# Tuning a Minibinder Against the N-Terminal Domain of RimO

The starting design is a 94-residue minibinder that lays its N-terminal loop and a face of its β-strands against the MTTase N-terminal domain of RimO, the ribosomal protein uS12 methylthiotransferase of Chlamydia pneumoniae. All structures here, and the effect of every substitution, come from computational prediction rather than measurement.

Target sequence: NKIHFISLGCSRNLVDSEVMLGILLKAGYESTNEIEDADYLILNTCAFLKSARDEAKDYLDHLIDVKKENAKIIVTGCMTSNHKDELKPWMSHIHYLLGSGDVENILSAIESRES

Starting design: QVIRIRRDPNTQFVRGEDPEQNLSYRATARRNDDKGIYQLTIGARELGSDEPPVQRRRFLMTLEPGRTYTIRAEVPVSPGESREVTVTLTIRAQ

Backbone model:
């Protein structure tokens, strides 16, 4: 299974994304640079400014438009904790919301079933 | 092999308003990796709406980074309704 990461915001979010990527690679997942090729799309969000939240929303729209039909979107980062209500219009497209800083749970998030 | 976990370097987002039409718009410019050709995807909603656009207008256009373009496009606003929106677009070099 192939994964694609998008890390928004500051370098701290990038470090968290690199940790999560490392966990997934160790578990046998492959990374791809192409949205259309990914089975899992991980969007690590920043919520500090409205412009950062707007960028996350723009990225969600982009991923939904371009991704494979069966690809799953995981959203993580500050928006999942502080501005979760703003994600409401996209919730039917989001497989899992992973809490900010919950990097060690990325594998469980990818493998979870919605119930 | 280079693994990327940052923003998609081929895609940029532009937001703006057309107050004469009472619309906000969003434009996505995705580089087609060919002579500066971009796929433009434009959607619009009434000002103040936080909902994603229902449908978007898509077309190809040659763009030079750093230049400002004024684009007039007829875009869907709601099911069965389109309006002409004026989009001001400047993309950054990548």
């Amino acid at each position: 299974n192939k994964i694609h990461f998008i890390s928004l915001g500051c370098s701290r979010n990038l470090v968290d994304s690199e940790v999560m990527l490392g966990i997934l690679l160790k578990a046998g997942y492959e990374s791809t640079n192409e949205i259309e090729d990914a089975d899992y799309l991980i969007l690590n969000t920043c919520a500090f400014l409205k412009s950062a939240r707007d960028e996350a929303k723009d990225y969600l729209d982009h991923l939904i438009d371009v991704k494979k039909e069966n690809a799953k979107i995981i959203v993580t980062g500050c928006m999942t904790s502080n501005h979760k209500d703003e994600l409401k219009p996209w919730m039917s497209h989001i497989h899992y919301l992973l809490g900010s800083g919950d990097v060690e749970n990325i594998l469980s998030a990818i493998e979870s079933r919605e119930s | 092999q280079v693994i990327r976990i940052r923003r998609d370097p081929n895609t940029q987002f532009v937001r703006g308003e057309d107050p004469e039409q009472n619309l906000s718009y969003r434009a996505t410019a995705r580089r087609n990796d060919d002579k500066g050709i971009y796929q433009l995807t434009i959607g619009a909603r009434e000002l103040g709406s936080d909902e994603p656009p229902v449908q978007r207008r898509r077309f190809l256009m040659t763009l030079e980074p750093g230049r400002t373009y004024t684009i007039r496009a007829e875009v869907p606003v709601s099911p069965g309704e389109s309006r002409e929106v004026t989009v001001t677009l400047t993309i950054r070099a990548q």

In the binder's N-terminal loop, I5 rests among target F5, L14, S17 and E18 and pairs its backbone with target S7, while R7 forms a salt bridge with target E55. From the first strand, binder F13 lies against target D58, Y59 and H62.

Further binder arginines meet acidic target residues: R15 pairs with D58, R26 with D61, R30 with E36, and both R56 and R58 with D65. Another binder loop sets P52 against target P89 and W90.

Each step is compared with the reference, the best-ranked design so far, which is initially the starting design.

## Step 1. D to Q at position 50

Substituting D to Q at position 50 gives a poorer predicted binder. The loop aspartate only grazes target P89 and W90, and the glutamine variant cannot be placed reliably on the target. Losing the negative charge may matter, although such faint contacts do not show why. The reference is unchanged.

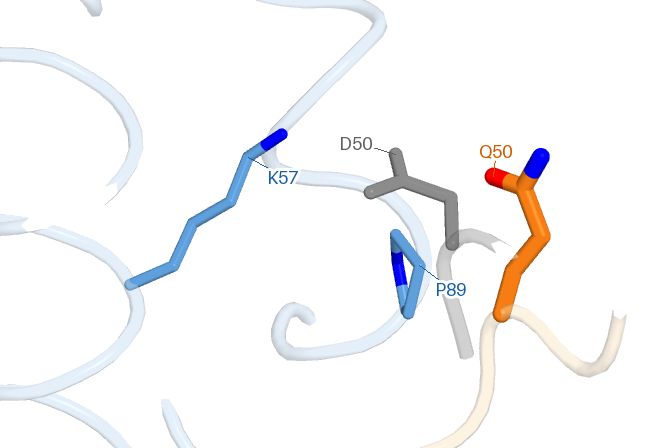
D to Q at position 50, with the old side chain in gray, the new one in orange, and target K57 and P89 in blue. The close-ups each come from a single predicted structure, whose polar contacts are dashed; the text follows the consensus of the predictions, so the two can differ.

## Step 2. D to E at position 50

With D to E at position 50, predicted affinity rises. Glutamate keeps the charge and adds a methylene group, and its light contact is with target K57 instead of P89 and W90. Taken with the glutamine result, this suggests that the position benefits from a carboxylate able to reach toward a positive charge. The E50 variant becomes the reference.

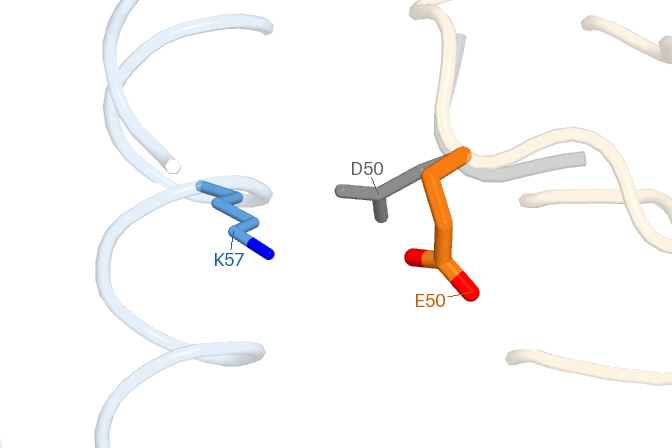
D to E at position 50, shown with target K57.

## Step 3. N to R at position 32

The substitution N to R at position 32 ranks worse. This loop asparagine has no lasting contact with the target, whereas arginine forms a salt bridge with target E36. Elsewhere, however, binder V2 and R4 lose their hydrogen bonds to target N33. The new pairing, with an acid that binder R30 already serves in the starting design, may not repay the loosening of the N-terminal loop. The reference keeps N32.

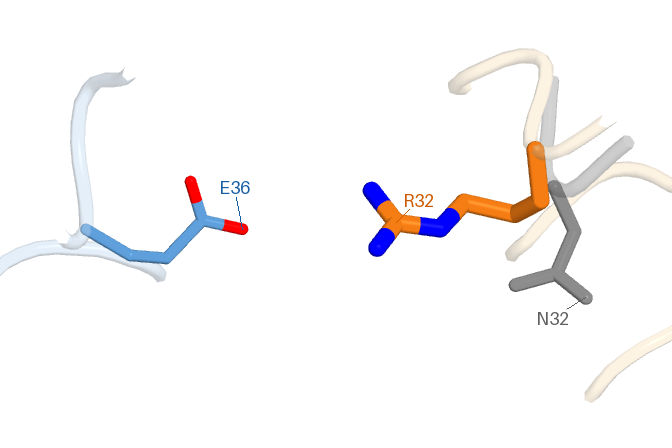
N to R at position 32, shown with target E36.

## Step 4. R to P at position 26

Changing R to P at position 26 is predicted to be strongly deleterious. In the current reference this second-strand arginine only brushes target D61, yet the variant has no dependable binding pose. Proline removes a positive charge near an acidic surface, and it also lacks the backbone NH used in strand pairing. Either could contribute, and R26 stays.

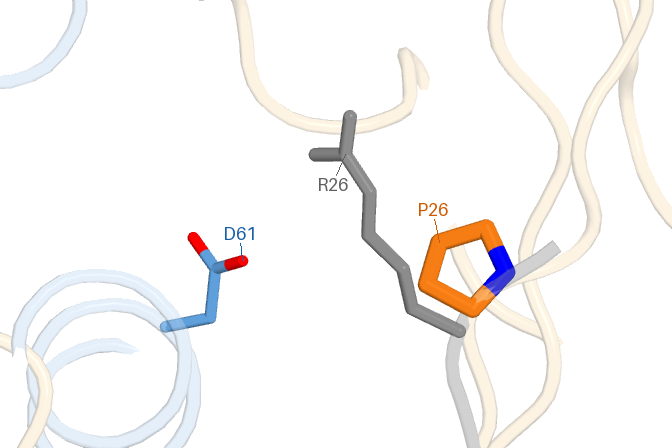
R to P at position 26, with the variant laid onto the earlier design's pose and target D61 drawn.

## Step 5. D to K at position 8

Predicted affinity falls sharply with D to K at position 8. The loop aspartate hydrogen-bonds to target Y59 through its backbone, a bond that lysine could make in principle, but the variant's position on the target is uncertain. The charge reversal may disturb the loop, perhaps because it places another positive charge beside binder R7. The substitution is discarded.

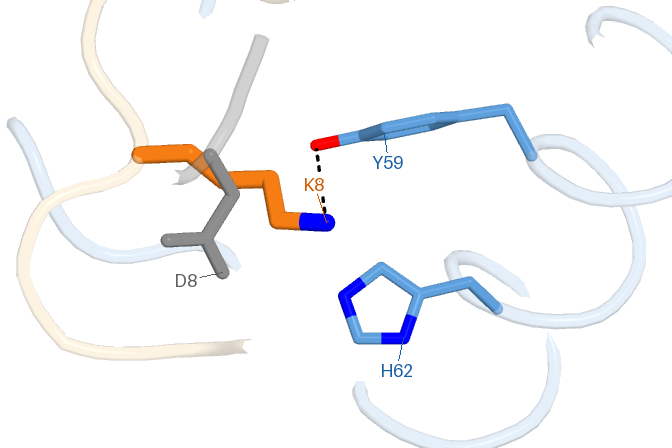
D to K at position 8, shown with target Y59 and H62.

## Step 6. R to D at position 26

The variant with R to D at position 26 ranks far worse. An acid replaces the arginine that lightly meets target D61, and no reliable complex emerges. Repulsion from the acidic target helix is plausible. Since aspartate and proline both remove the arginine and both suit strands poorly, charge and backbone effects remain entangled. The reference stands.

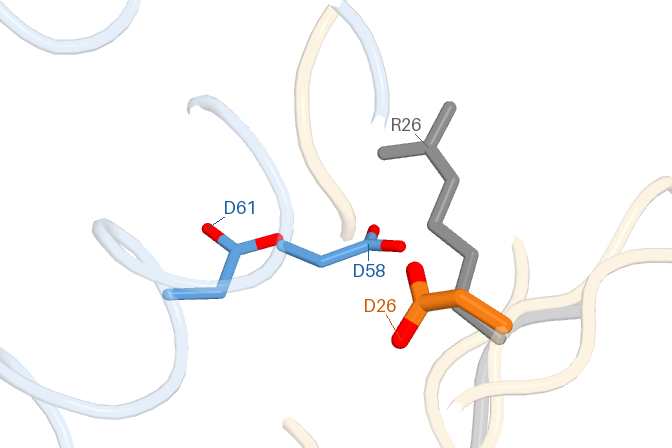
R to D at position 26, with the variant laid onto the earlier design's pose and target D58 and D61 drawn.

## Step 7. I to Y at position 5 and R to F at position 26

Together, I to Y at position 5 and R to F at position 26 make a far poorer predicted binder. In the reference, I5 nestles among target F5, L14, S17 and E18, and R26 skims target D61. The variant cannot be docked with confidence. Tyrosine may be too bulky for the isoleucine's site, and phenylalanine, though comfortable in a strand, has no charge. The loss cannot be assigned to either alone, and neither is kept.

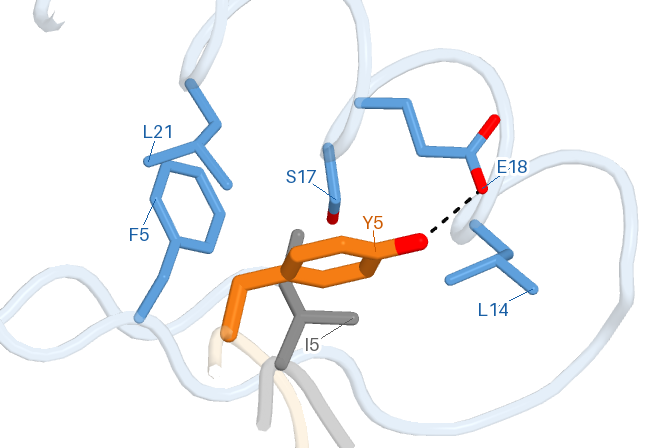
I to Y at position 5, shown with target F5, L14, S17, E18 and L21.

## Step 8. E to F at position 51

The substitution E to F at position 51 is predicted to be beneficial. The loop glutamate hardly reaches target P89, while phenylalanine packs against it. Aromatic rings often sit favorably on proline rings, which may explain the gain even though binder T11 loses its hydrogen bond to target H62. F51 enters the reference.

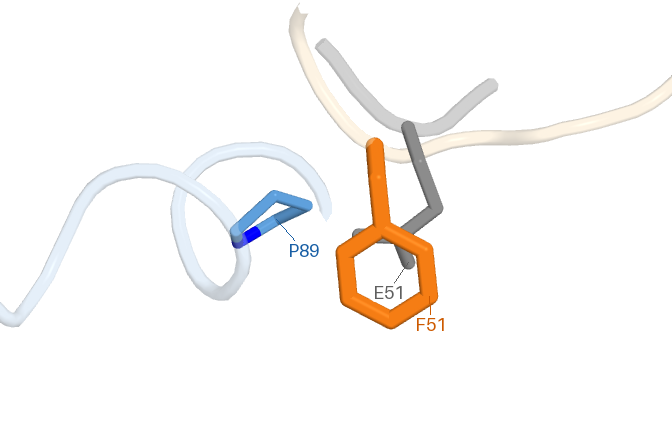
E to F at position 51, shown with target P89.

## Step 9. F to S at position 51

With F to S at position 51, the design ranks far worse. The small serine does not maintain the contact with target P89, and distant contacts shift too. Binder I3 and I5 gain packing against target L21, and binder R56 gains a hydrogen bond to the backbone of target D61. Meanwhile, I3 leaves target S31, and binder V2 and R4 lose their backbone bonds to target N33. The penalty may therefore reflect a wider rearrangement as well as the missing ring. The reference retains F51.

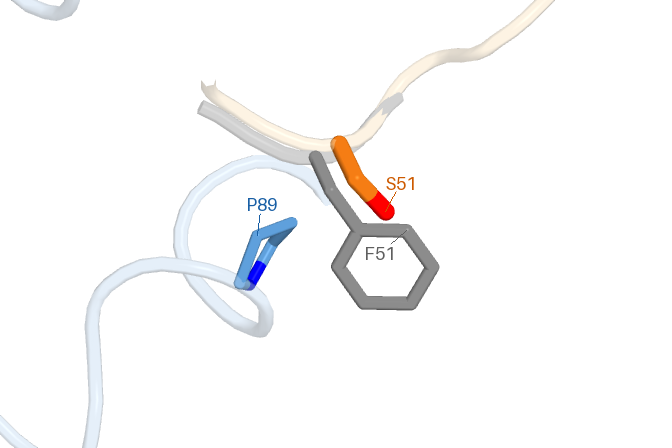
F to S at position 51, shown with target P89.

## Step 10. I to L at position 3 and D to I at position 8

Combining I to L at position 3 with D to I at position 8 is predicted to be highly deleterious. In the reference, I3 lies against target S31 and the D8 backbone bonds to target Y59, while the variant yields no trustworthy pose. Leucine is the milder change chemically, and the lysine result in step 5 also casts suspicion on losing D8, but this pair does not separate the two effects. Both substitutions are dropped.

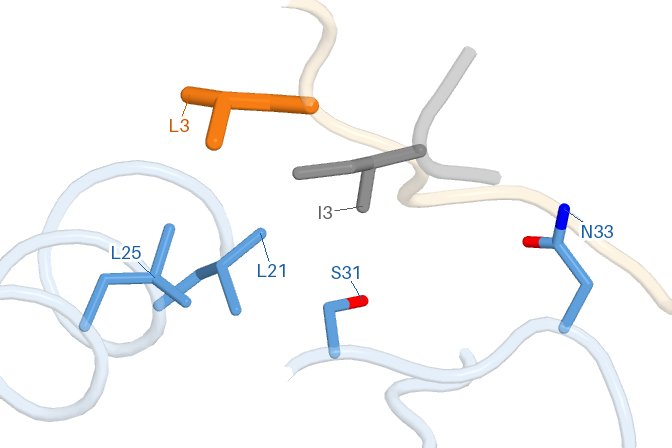
I to L at position 3, shown with target L21, L25, S31 and N33.

## Step 11. V to P at position 2 and P to Y at position 53

The pair V to P at position 2 and P to Y at position 53 gives a better predicted binder. Both sites are in loops. P2 preserves valine's backbone hydrogen bond to target N33, and Y53 makes a backbone hydrogen bond to target D61, which P53 only grazed. Binder R26 now packs against target D58 and D61, and binder R56 moves its salt bridge from target D61 to D65.

Proline may stiffen the N-terminus, while its removal at position 53 frees a backbone NH, but neither substitution can be credited alone. Both pass into the reference.

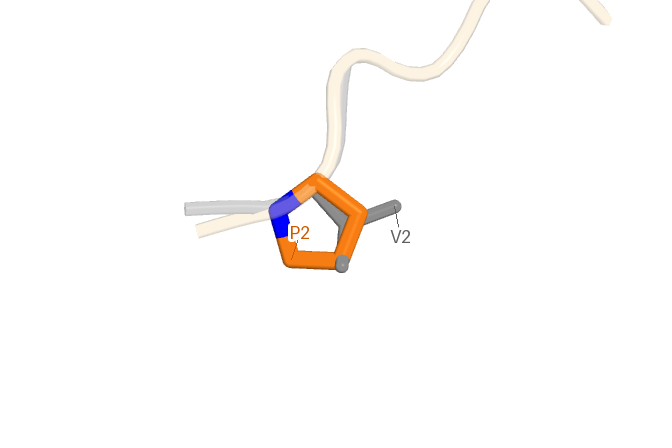
V to P at position 2, with no target residue close enough to be drawn.

## Step 12. R to E at position 30

Predicted affinity falls steeply with R to E at position 30. On the second strand, both side chains lie against target H62, but only arginine forms the salt bridge with target E36. Because the packing survives, the likely cost is the exchange of an attractive charge pair for two like charges. R30 is retained.

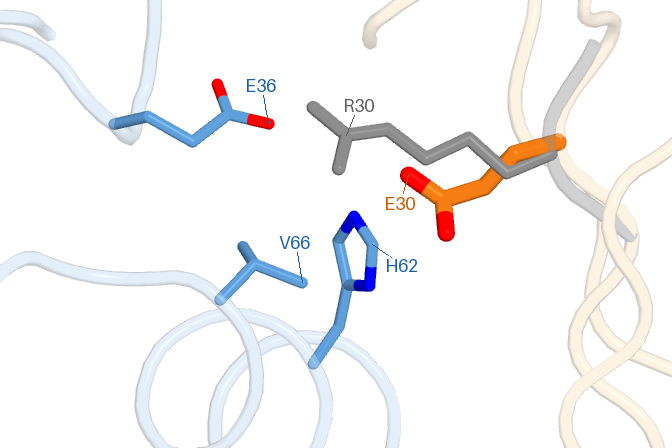
R to E at position 30, shown with target E36, H62 and V66.

## Step 13. R to I at position 26

Substituting R to I at position 26 ranks far worse. In this reference, R26 packs against target D58 and D61 and forms salt bridges with both, whereas the isoleucine variant has no well-defined placement. Isoleucine favors strands, so backbone preference alone is an unlikely explanation. What the proline, aspartate, phenylalanine and isoleucine variants share is the loss of a long, positive side chain. The reference keeps its arginine.

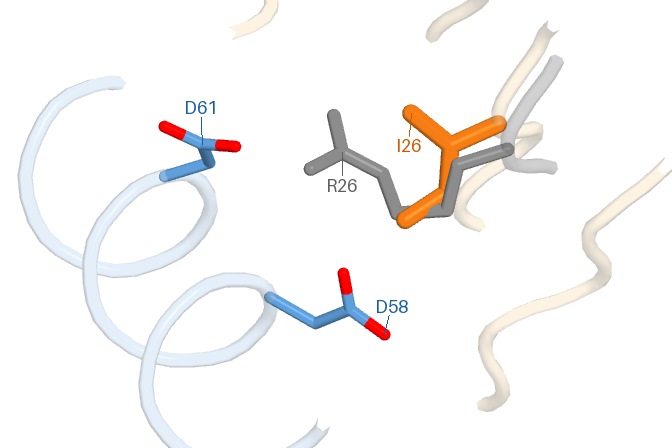
R to I at position 26, shown with target D58 and D61.

## Step 14. R to Y at position 15

The change R to Y at position 15 produces a much poorer predicted binder. From the first strand, arginine lies along target D54, hydrogen-bonds to its backbone and forms a salt bridge with target D58. The tyrosine variant is too uncertain for its contacts to be read. A neutral ring probably cannot replace the charge facing this acidic helix, and R15 remains.

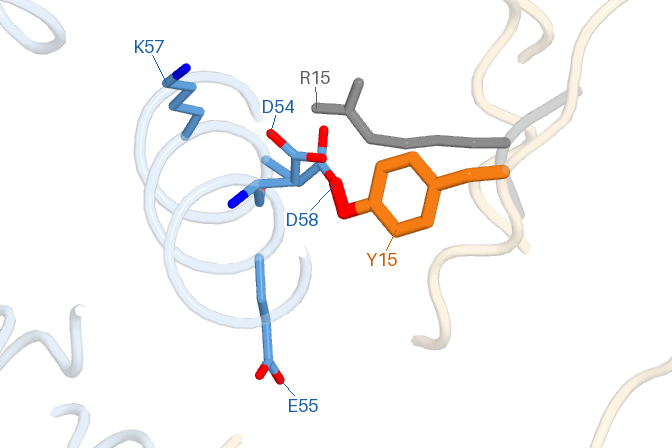
R to Y at position 15, shown with target D54, E55, K57 and D58.

## Step 15. P to H at position 2 and R to M at position 7

Making P to H at position 2 along with R to M at position 7 is predicted to be strongly deleterious. In the reference, the P2 backbone bonds to target N33, and R7 packs against target L8 and E55 while pairing with the E55 charge. No convincing pose is found for the variant. Methionine keeps much of arginine's reach but cannot form the salt bridge, which is a plausible cause, although the histidine may also contribute. Neither is carried forward.

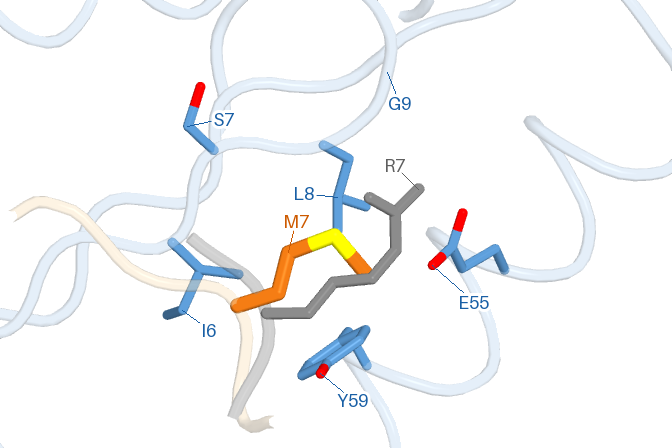
R to M at position 7, shown with target I6, S7, L8, G9, E55 and Y59.

## Step 16. R to H at position 58

The design with R to H at position 58 ranks far worse. This fourth-strand arginine forms a salt bridge with target D65, and with histidine the complex is no longer modelled confidently. Histidine is shorter and mostly uncharged at neutral pH, so it probably cannot sustain the pairing. The reference is unchanged.

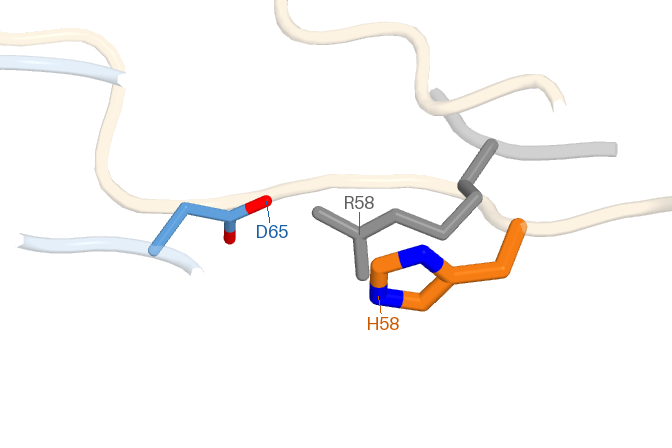
R to H at position 58, shown with target D65.

## Step 17. F to E at position 51

With F to E at position 51, predicted affinity rises. In the reference that carries P2 and Y53, phenylalanine no longer holds a steady contact with the target, and the restored glutamate has none either. Elsewhere, binder R7 and D8 gain packing against target Y59, and D8 gains a hydrogen bond to target H62. Binder R15 loses its bond to the backbone of target D54, and binder R56 its packing against target D65.

Local contacts do not explain the gain. The contrast with step 8 suggests that the value of phenylalanine depends on the rest of the sequence, perhaps on nearby position 53. E51 is carried into the reference.

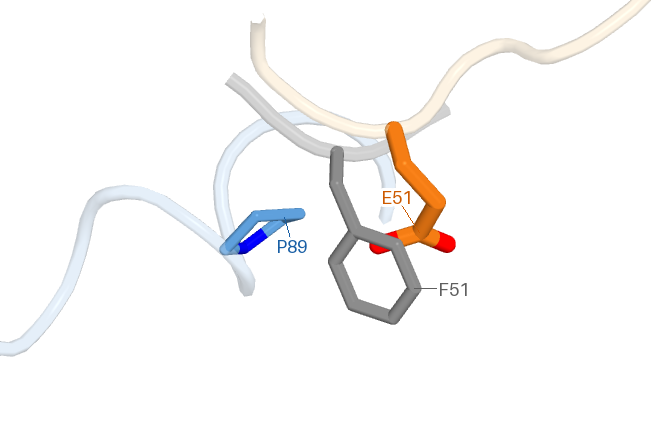
F to E at position 51, shown with target P89.

## Step 18. Y to H at position 53

The substitution Y to H at position 53 is predicted to be roughly neutral. Tyrosine by now makes only glancing contact with target D61, as does histidine. Binder R15 regains its bond to the backbone of target D54 and binder T28 packs against target H62, but the contacts that R7 and D8 gained in step 17 disappear. These shifts may offset one another, and the reference keeps Y53.

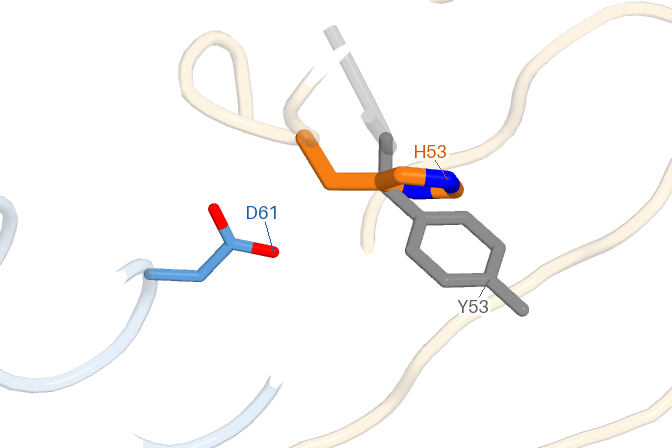
Y to H at position 53, shown with target D61.

## The final design

The best design overall is the reference from step 17, which ranks far better than the start and has a confidently predicted interface. It carries V to P at position 2, D to E at position 50 and P to Y at position 53.

Final design: QPIRIRRDPNTQFVRGEDPEQNLSYRATARRNDDKGIYQLTIGARELGSEEPYVQRRRFLMTLEPGRTYTIRAEVPVSPGESREVTVTLTIRAQ

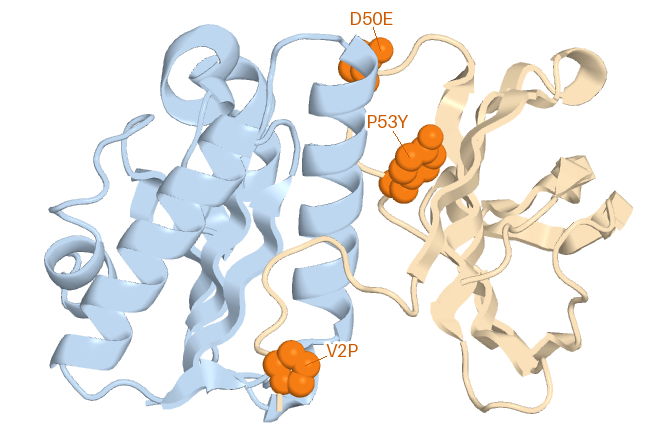
The whole final complex, with the target in pale blue, the binder in pale orange and the side chains that differ from the start as orange spheres.

## What the target wants from a binder

The predictions favor long, positive side chains facing the target's acids. In the final complex, binder R7 pairs with target E55, R15 with D54 and D58, R26 with D58 and D61, R30 with E36, and R58 with D65. Every variant lacking one of these arginines ranks far worse, although position 7 is changed only alongside another.

They also favor an N-terminal loop held to target N33 and S7 by backbone hydrogen bonds, with isoleucines at binder positions 3 and 5 for packing and aspartate at position 8 beside target Y59 and H62. Binder T11, F13 and P52 add contacts but are not varied. At binder position 50, glutamate is preferred to aspartate or glutamine, and in the final complex it pairs with target K50 despite lying near target D54. Proline at position 2 and tyrosine at position 53 are favored as a pair, with histidine about as good at 53, while the preference at 51 depends on context.

The predictions argue against neutralizing or reversing the five arginines, replacing binder D8, putting serine at position 51, and gaining a local contact, as arginine at position 32 does, while the N-terminal loop loses its hold on target N33.